# A minibinder for a Chitinophaga histidine phosphatase family protein

Target sequence: MLRISLCLMLLWGIVCSMQPPGGAATTVVFVNCAETVHGTAGQVLTRTGHDQADQLVQFLRDQPVEAVYTPFMGCLKQTVAPLAASKNTEVRYFRDACESDPAVMEHILSEMLKKHTGKTIVICAPPKSILKMANLLGIKEKELKPGLGLFEELLIVNVFYGGEAVAQKLNMNFQKKV

Starting binder: MSRRERRILRRALRAARDLRALIRRFAARLAAARGRGARRFRLTATTVIRLRVRGERIVIKLPTLTIVVR

All structures and effects on binding described here came from computer prediction, not from laboratory measurement.

## The binder's first strand and helix

Per the model, binding after F41L moved neither up nor down. On the binder's first strand, Phe41 had rested against the target's Phe174, and leucine kept that contact while also reaching Met172. An aromatic ring seemed unnecessary here. The starting binder remained the parent sequence.

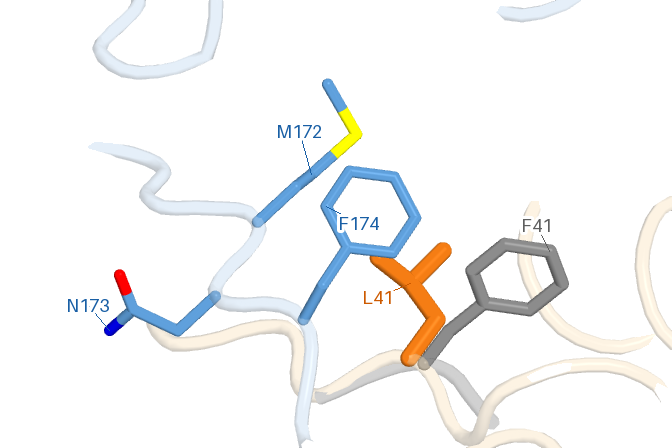
F41L beside target Met172, Asn173 and Phe174, with the old side chain gray, the new one orange and target residues blue. These views use one predicted model apiece and draw its polar contacts as dashes; only those that persist from model to model count as bonds in the text.

With R29Y, predicted affinity was unchanged. Arg29, in the binder's helix, had formed a salt bridge with target Asp62 and a hydrogen bond to the Gln58 backbone, but lay near the like-charged Arg61. Tyrosine simply leaned on Gln58, so relief from repulsion may have offset the lost bonds. The swap was not kept.

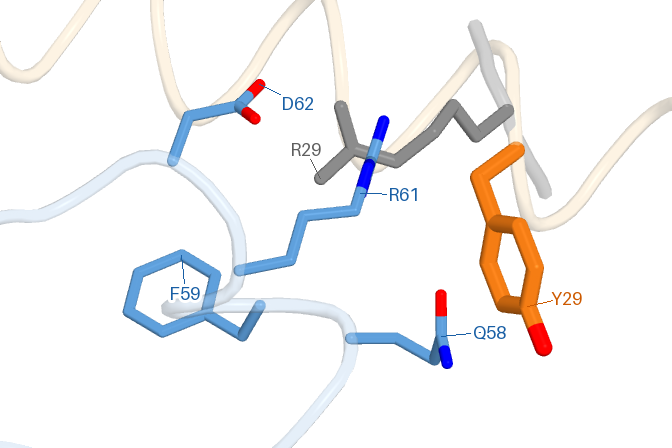
R29Y with target Gln58, Phe59, Arg61 and Asp62.

When L22Q and R50V were made together, the binder was predicted to bind better. In the helix, Gln22 preserved leucine's packing against target Phe59 and Gln63, and its amide added hydrogen bonds to the Phe59 backbone and to Gln63. On the strand, Val50 still touched target Ile139 and paired with Ala165. It gave up arginine's hydrogen bond to the Gly138 backbone, but the binder's Arg57 took over that role. Either swap could have driven the gain, and both entered the parent sequence.

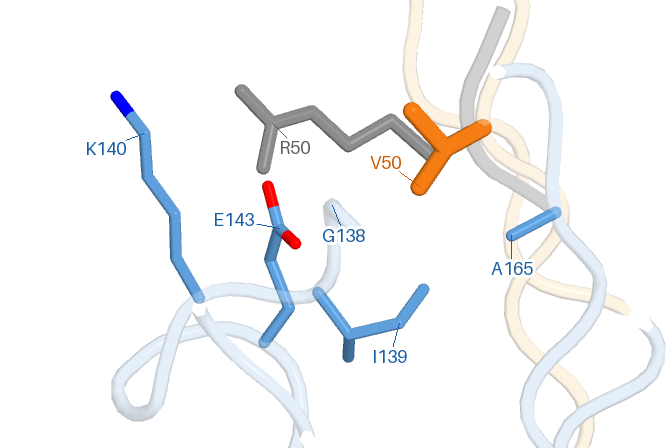
R50V with target Gly138, Ile139, Lys140, Glu143 and Ala165.

The candidate with R4L and T46W looked, in the model, like a worse binder than the parent sequence. Arg4, early in the helix, had only grazed target Tyr161, and leucine found no lasting partner. Trp46 maintained the strand's backbone bond to target Lys169 and added packing on Lys169 and Asn171. These contacts did not explain the decline, and both swaps were dropped.

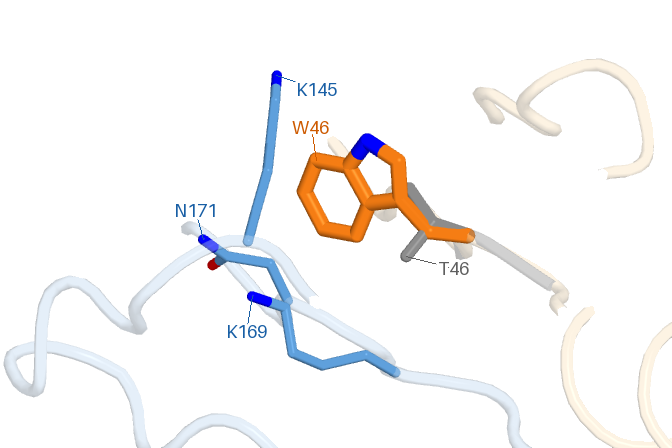
T46W with target Lys145, Lys169 and Asn171.

## Along the target's strand from Glu164 to Gln175

The A12K mutant was expected to bind less avidly than the parent sequence. The small helix residue Ala12 had lightly brushed target Phe160 and Val166. Lysine pressed against both and formed a salt bridge with Glu164, but binder Ile8 lost its contact with Glu164, and Val50 its contact with Ile139. The long side chain may have nudged its neighbors out of place, and alanine stayed.

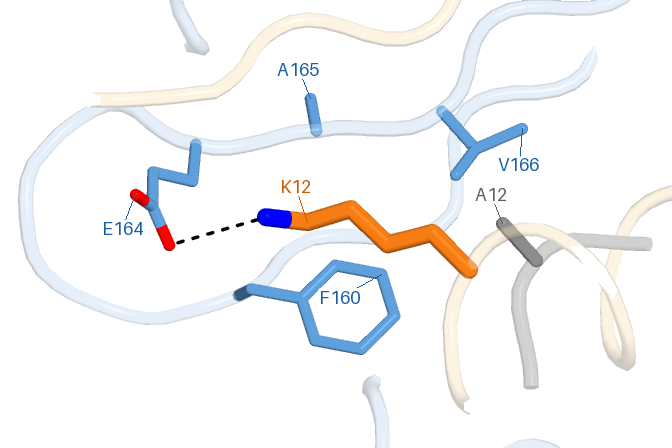
A12K with target Phe160, Glu164, Ala165 and Val166.

T44V, compared with the parent sequence, was predicted to enhance affinity. Both residues made the same backbone hydrogen bonding with target Asn171, while farther along, binder Arg52 gained a backbone hydrogen bond to Glu164. Valine suits β-strands and may have steadied the pairing, although the local contacts showed no cause. The swap was carried forward.

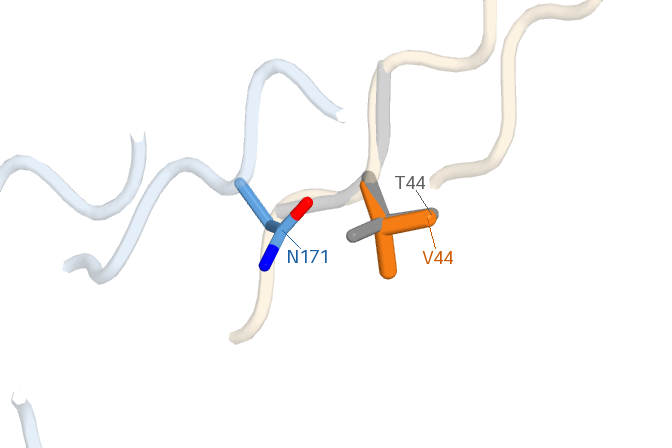
T44V with target Asn171.

## Charged and polar contacts

Modelled binding after R29E and T46E moved downward. Binder Glu29 formed a salt bridge with target Arg61 but surrendered arginine's bonds to Asp62 and Gln58. Since tyrosine had lost those bonds without penalty, a negative charge near Asp62 was a more plausible cost. Glu46 retained the backbone bond to target Lys169, though glutamate favors strands less than threonine does. Neither swap was tested alone or kept.

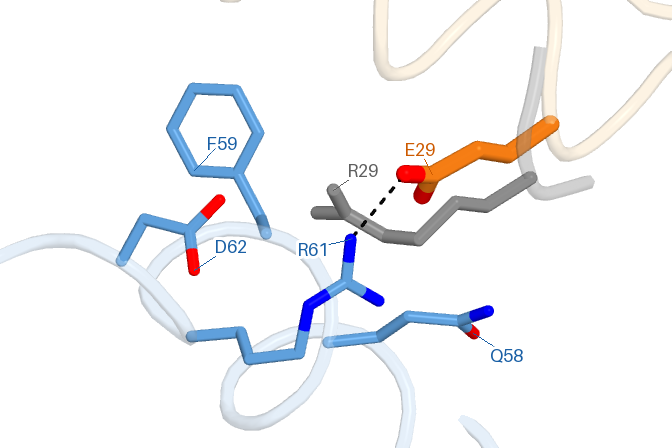
R29E with target Gln58, Phe59, Arg61 and Asp62.

With R42Q and R57Q, computed affinity fell far below that of the parent sequence. Binder Arg42 had paired with the backbone of target Asn173 and rested on Gln175, whereas glutamine scarcely reached Asn173 and Phe174. On the binder's second strand, Gln57 still lay against target Lys140 and Glu143 but lacked arginine's salt bridge to Glu143 and hydrogen bond to Gly138. The sheet had apparently loosened at two separate places, and both arginines stayed.

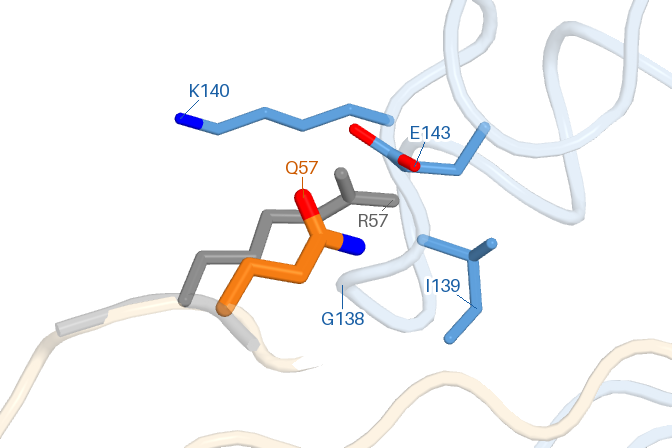
R57Q with target Gly138, Ile139, Lys140 and Glu143, the old binder laid onto the new pose.

When L19N was made, the binder was predicted to bind about equally well. Leu19, midway along the helix, had packed against target Ile156 and Gln168. Asparagine instead hydrogen-bonded to Asn158 and made a backbone-mediated bond with Gln168, seemingly an even trade of nonpolar for polar contact. The parent sequence was unchanged.

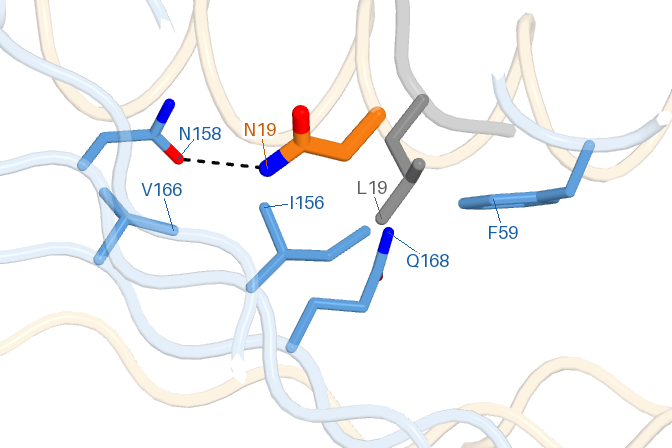
L19N with target Phe59, Ile156, Asn158, Val166 and Gln168.

The candidate combining L19N with F41A looked like a better binder in the prediction. Asn19 again bonded to target Asn158, and Ala41 still touched Phe174. Elsewhere, binder Arg39 settled on Phe174, Ala45 met Gln168 and Arg25 formed a salt bridge with Asp62, although Gln22 lost its bond to Gln63. Because L19N alone had been neutral, the gain pointed to F41A, at least alongside Asn19, perhaps because it left more room around the target's Phe174. Both swaps joined the parent sequence.

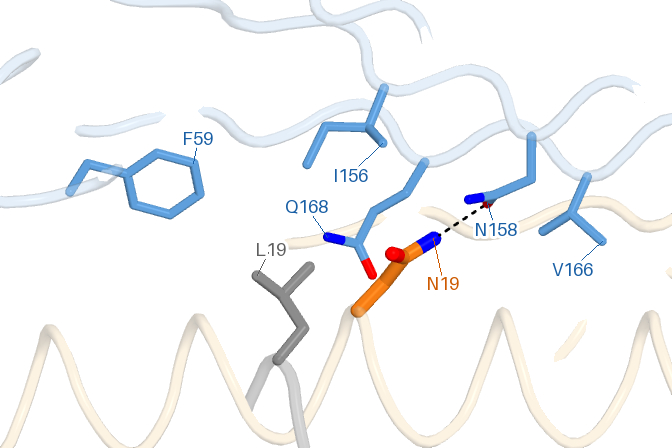
L19N, made together with F41A, with target Phe59, Ile156, Asn158, Val166 and Gln168.

## The target surface from Phe59 to Leu170 and Phe174

The A45Y and T46L mutant was expected to bind far less avidly than the parent sequence. Where binder Ala45 had merely touched target Gln168, tyrosine hydrogen-bonded to it and reached Leu170. Leu46 kept its backbone bond and added packing on target Leu144 and Lys169. However, binder Val48 no longer packed against Ala167, so the extra bulk may have distorted the strand pairing. The pair was discarded.

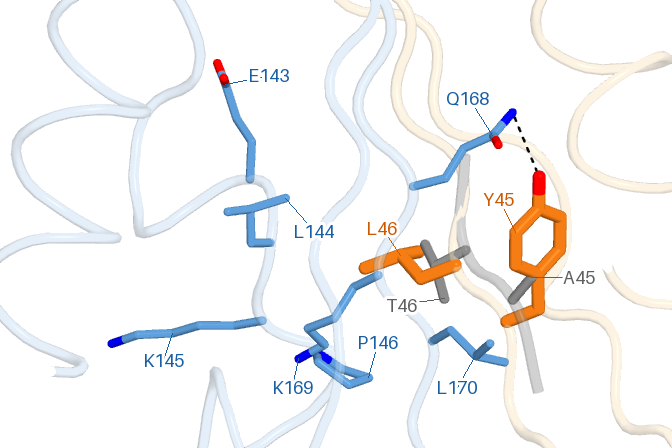
A45Y and T46L with target Glu143, Leu144, Lys145, Gln168, Lys169 and Leu170.

I23V with L43F, compared with the parent sequence, was predicted to preserve affinity. In the helix, Val23 met target Leu170 as isoleucine had. On the strand, Phe43 kept leucine's contact with target Met172 and extended to Phe174, while binder Arg25 lost its salt bridge. This nonpolar patch appeared to tolerate modest changes in size, but neither swap was adopted.

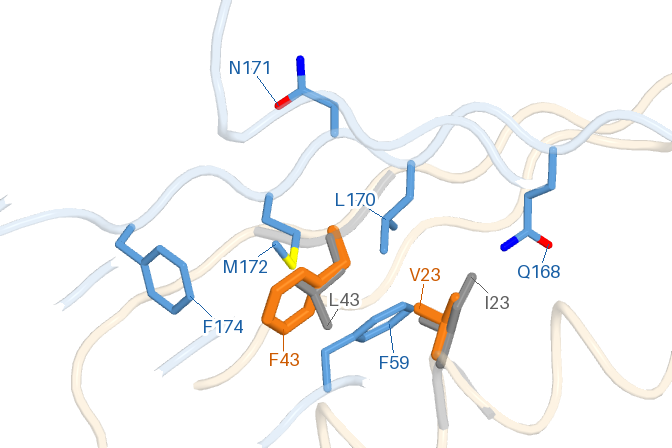
I23V and L43F with target Phe59, Leu170, Met172 and Phe174.

Per the model, binding after Q22F and A41L moved sharply downward. Binder Phe22 packed against target Phe59, Gln63 and Ile156 but could not supply glutamine's hydrogen bond to the Phe59 backbone. Leu41 touched target Asn173 and Phe174, while binder Arg39 lost its contact with Phe174. Both swaps returned bulky nonpolar residues to positions changed in earlier gains, so either could have been responsible. Neither was kept.

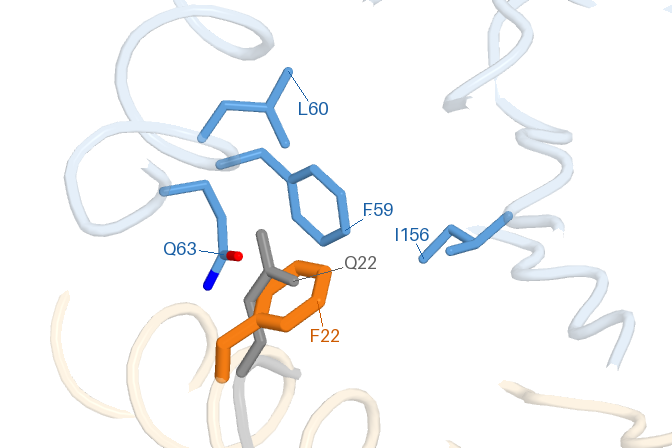
Q22F with target Phe59, Leu60, Gln63 and Ile156.

## The first half of the binder's helix

With I8R, predicted affinity stayed level with the parent sequence. Binder Ile8 had lain against target Tyr161 and Glu164, and arginine lay against Gly162 and Glu164. Nearby, binder Arg11 gained a salt bridge to Glu164 but lost its hydrogen bond to the Gly23 backbone. The rearrangements seemed to cancel out, and isoleucine stayed.

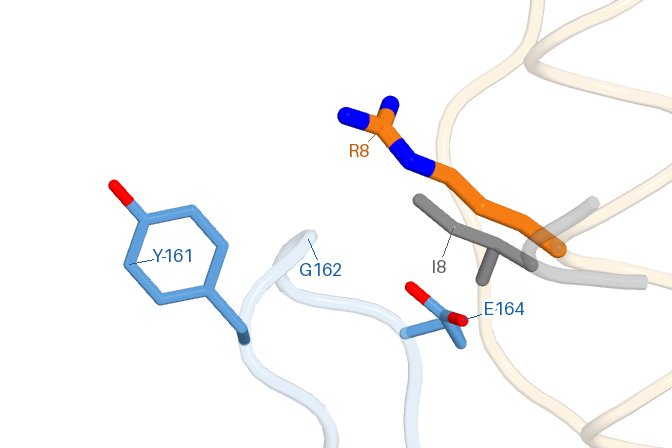
I8R with target Tyr161, Gly162 and Glu164.

When R11V and N19Y were made, the binder was predicted to bind much worse. Binder Arg11 had hydrogen-bonded to target Tyr161 and the Gly23 backbone, whereas valine offered only packing on Gly22 and Phe160. Tyr19 exchanged the bond to target Asn158 for contact with Phe59, Ile156 and Gln168. Leucine had served without that bond, so the ring's size or the loss of Arg11 seemed a likelier cause. Both swaps were dropped.

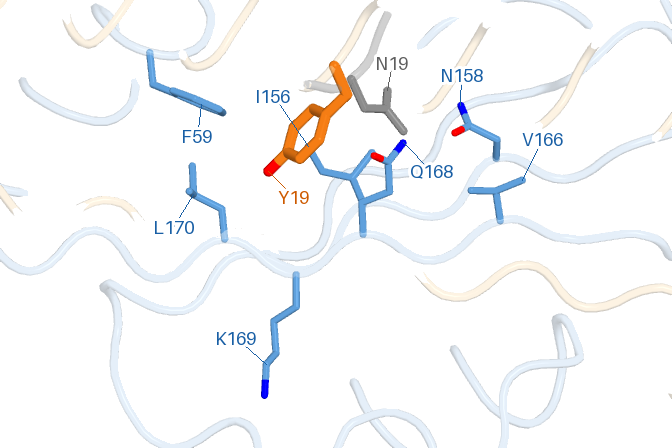
N19Y with target Phe59, Ile156, Asn158, Val166 and Gln168.

The candidate with L13E and R17Q looked, in the model, like neither a better nor a worse binder. Neither helix position held a lasting contact with the target before or after, which probably explained the indifference. The parent sequence was retained.

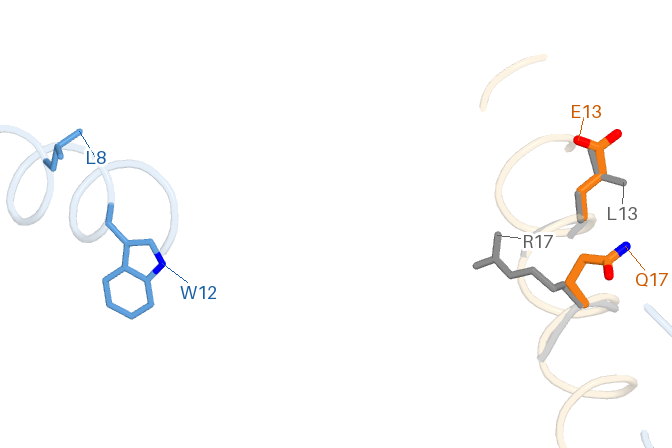
L13E and R17Q with target Leu8 and Trp12.

## The whole interface

The best design carried L19N, L22Q, F41A, T44V and R50V. It was predicted to bind far better than the starting binder, with a confidently modelled interface.

Final binder: MSRRERRILRRALRAARDNRAQIRRFAARLAAARGRGARRARLVATTVIVLRVRGERIVIKLPTLTIVVR

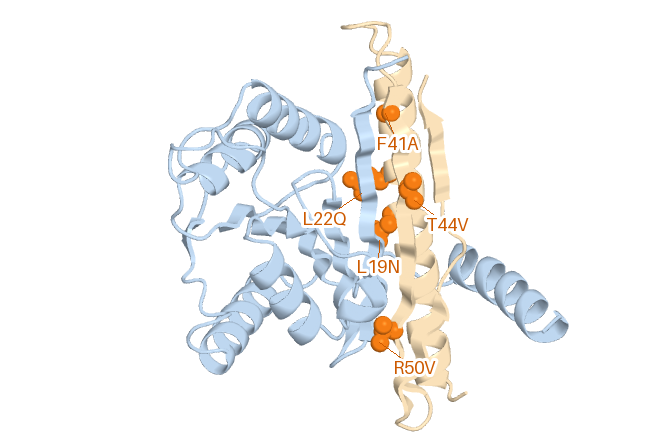
The final complex, with the target pale blue, the binder pale orange and side chains that differ from the start as orange spheres.

The predictions favored a binder strand that paired its backbone, through positions 40, 42, 44, 46, 48 and 50, with the target's Ala165 to Gln175. Compact side chains suited it: alanine at 41 and 45, valine at 44, 48 and 50, and threonine at 46. Nonpolar binder residues at 23, 26, 30 and 43 covered target Phe59, Leu170, Met172 and Phe174.

Around that core, the predictions favored polar binder side chains with specific partners: Gln22 for the target's Phe59 backbone, Arg11 for Gly23 and Tyr161, and Arg57 for Gly138 and Glu143, with Arg42 retained on the strand. Binder position 19 accepted leucine or asparagine, and 8, 13 and 17 appeared tolerant.

They argued against lysine at binder position 12 and, on evidence from paired swaps only, against aromatic rings at 19, 22 and 45, glutamate at 29, replacing Thr46, or removing the arginines at 11, 42 and 57. Larger side chains often added contacts without improving predicted binding.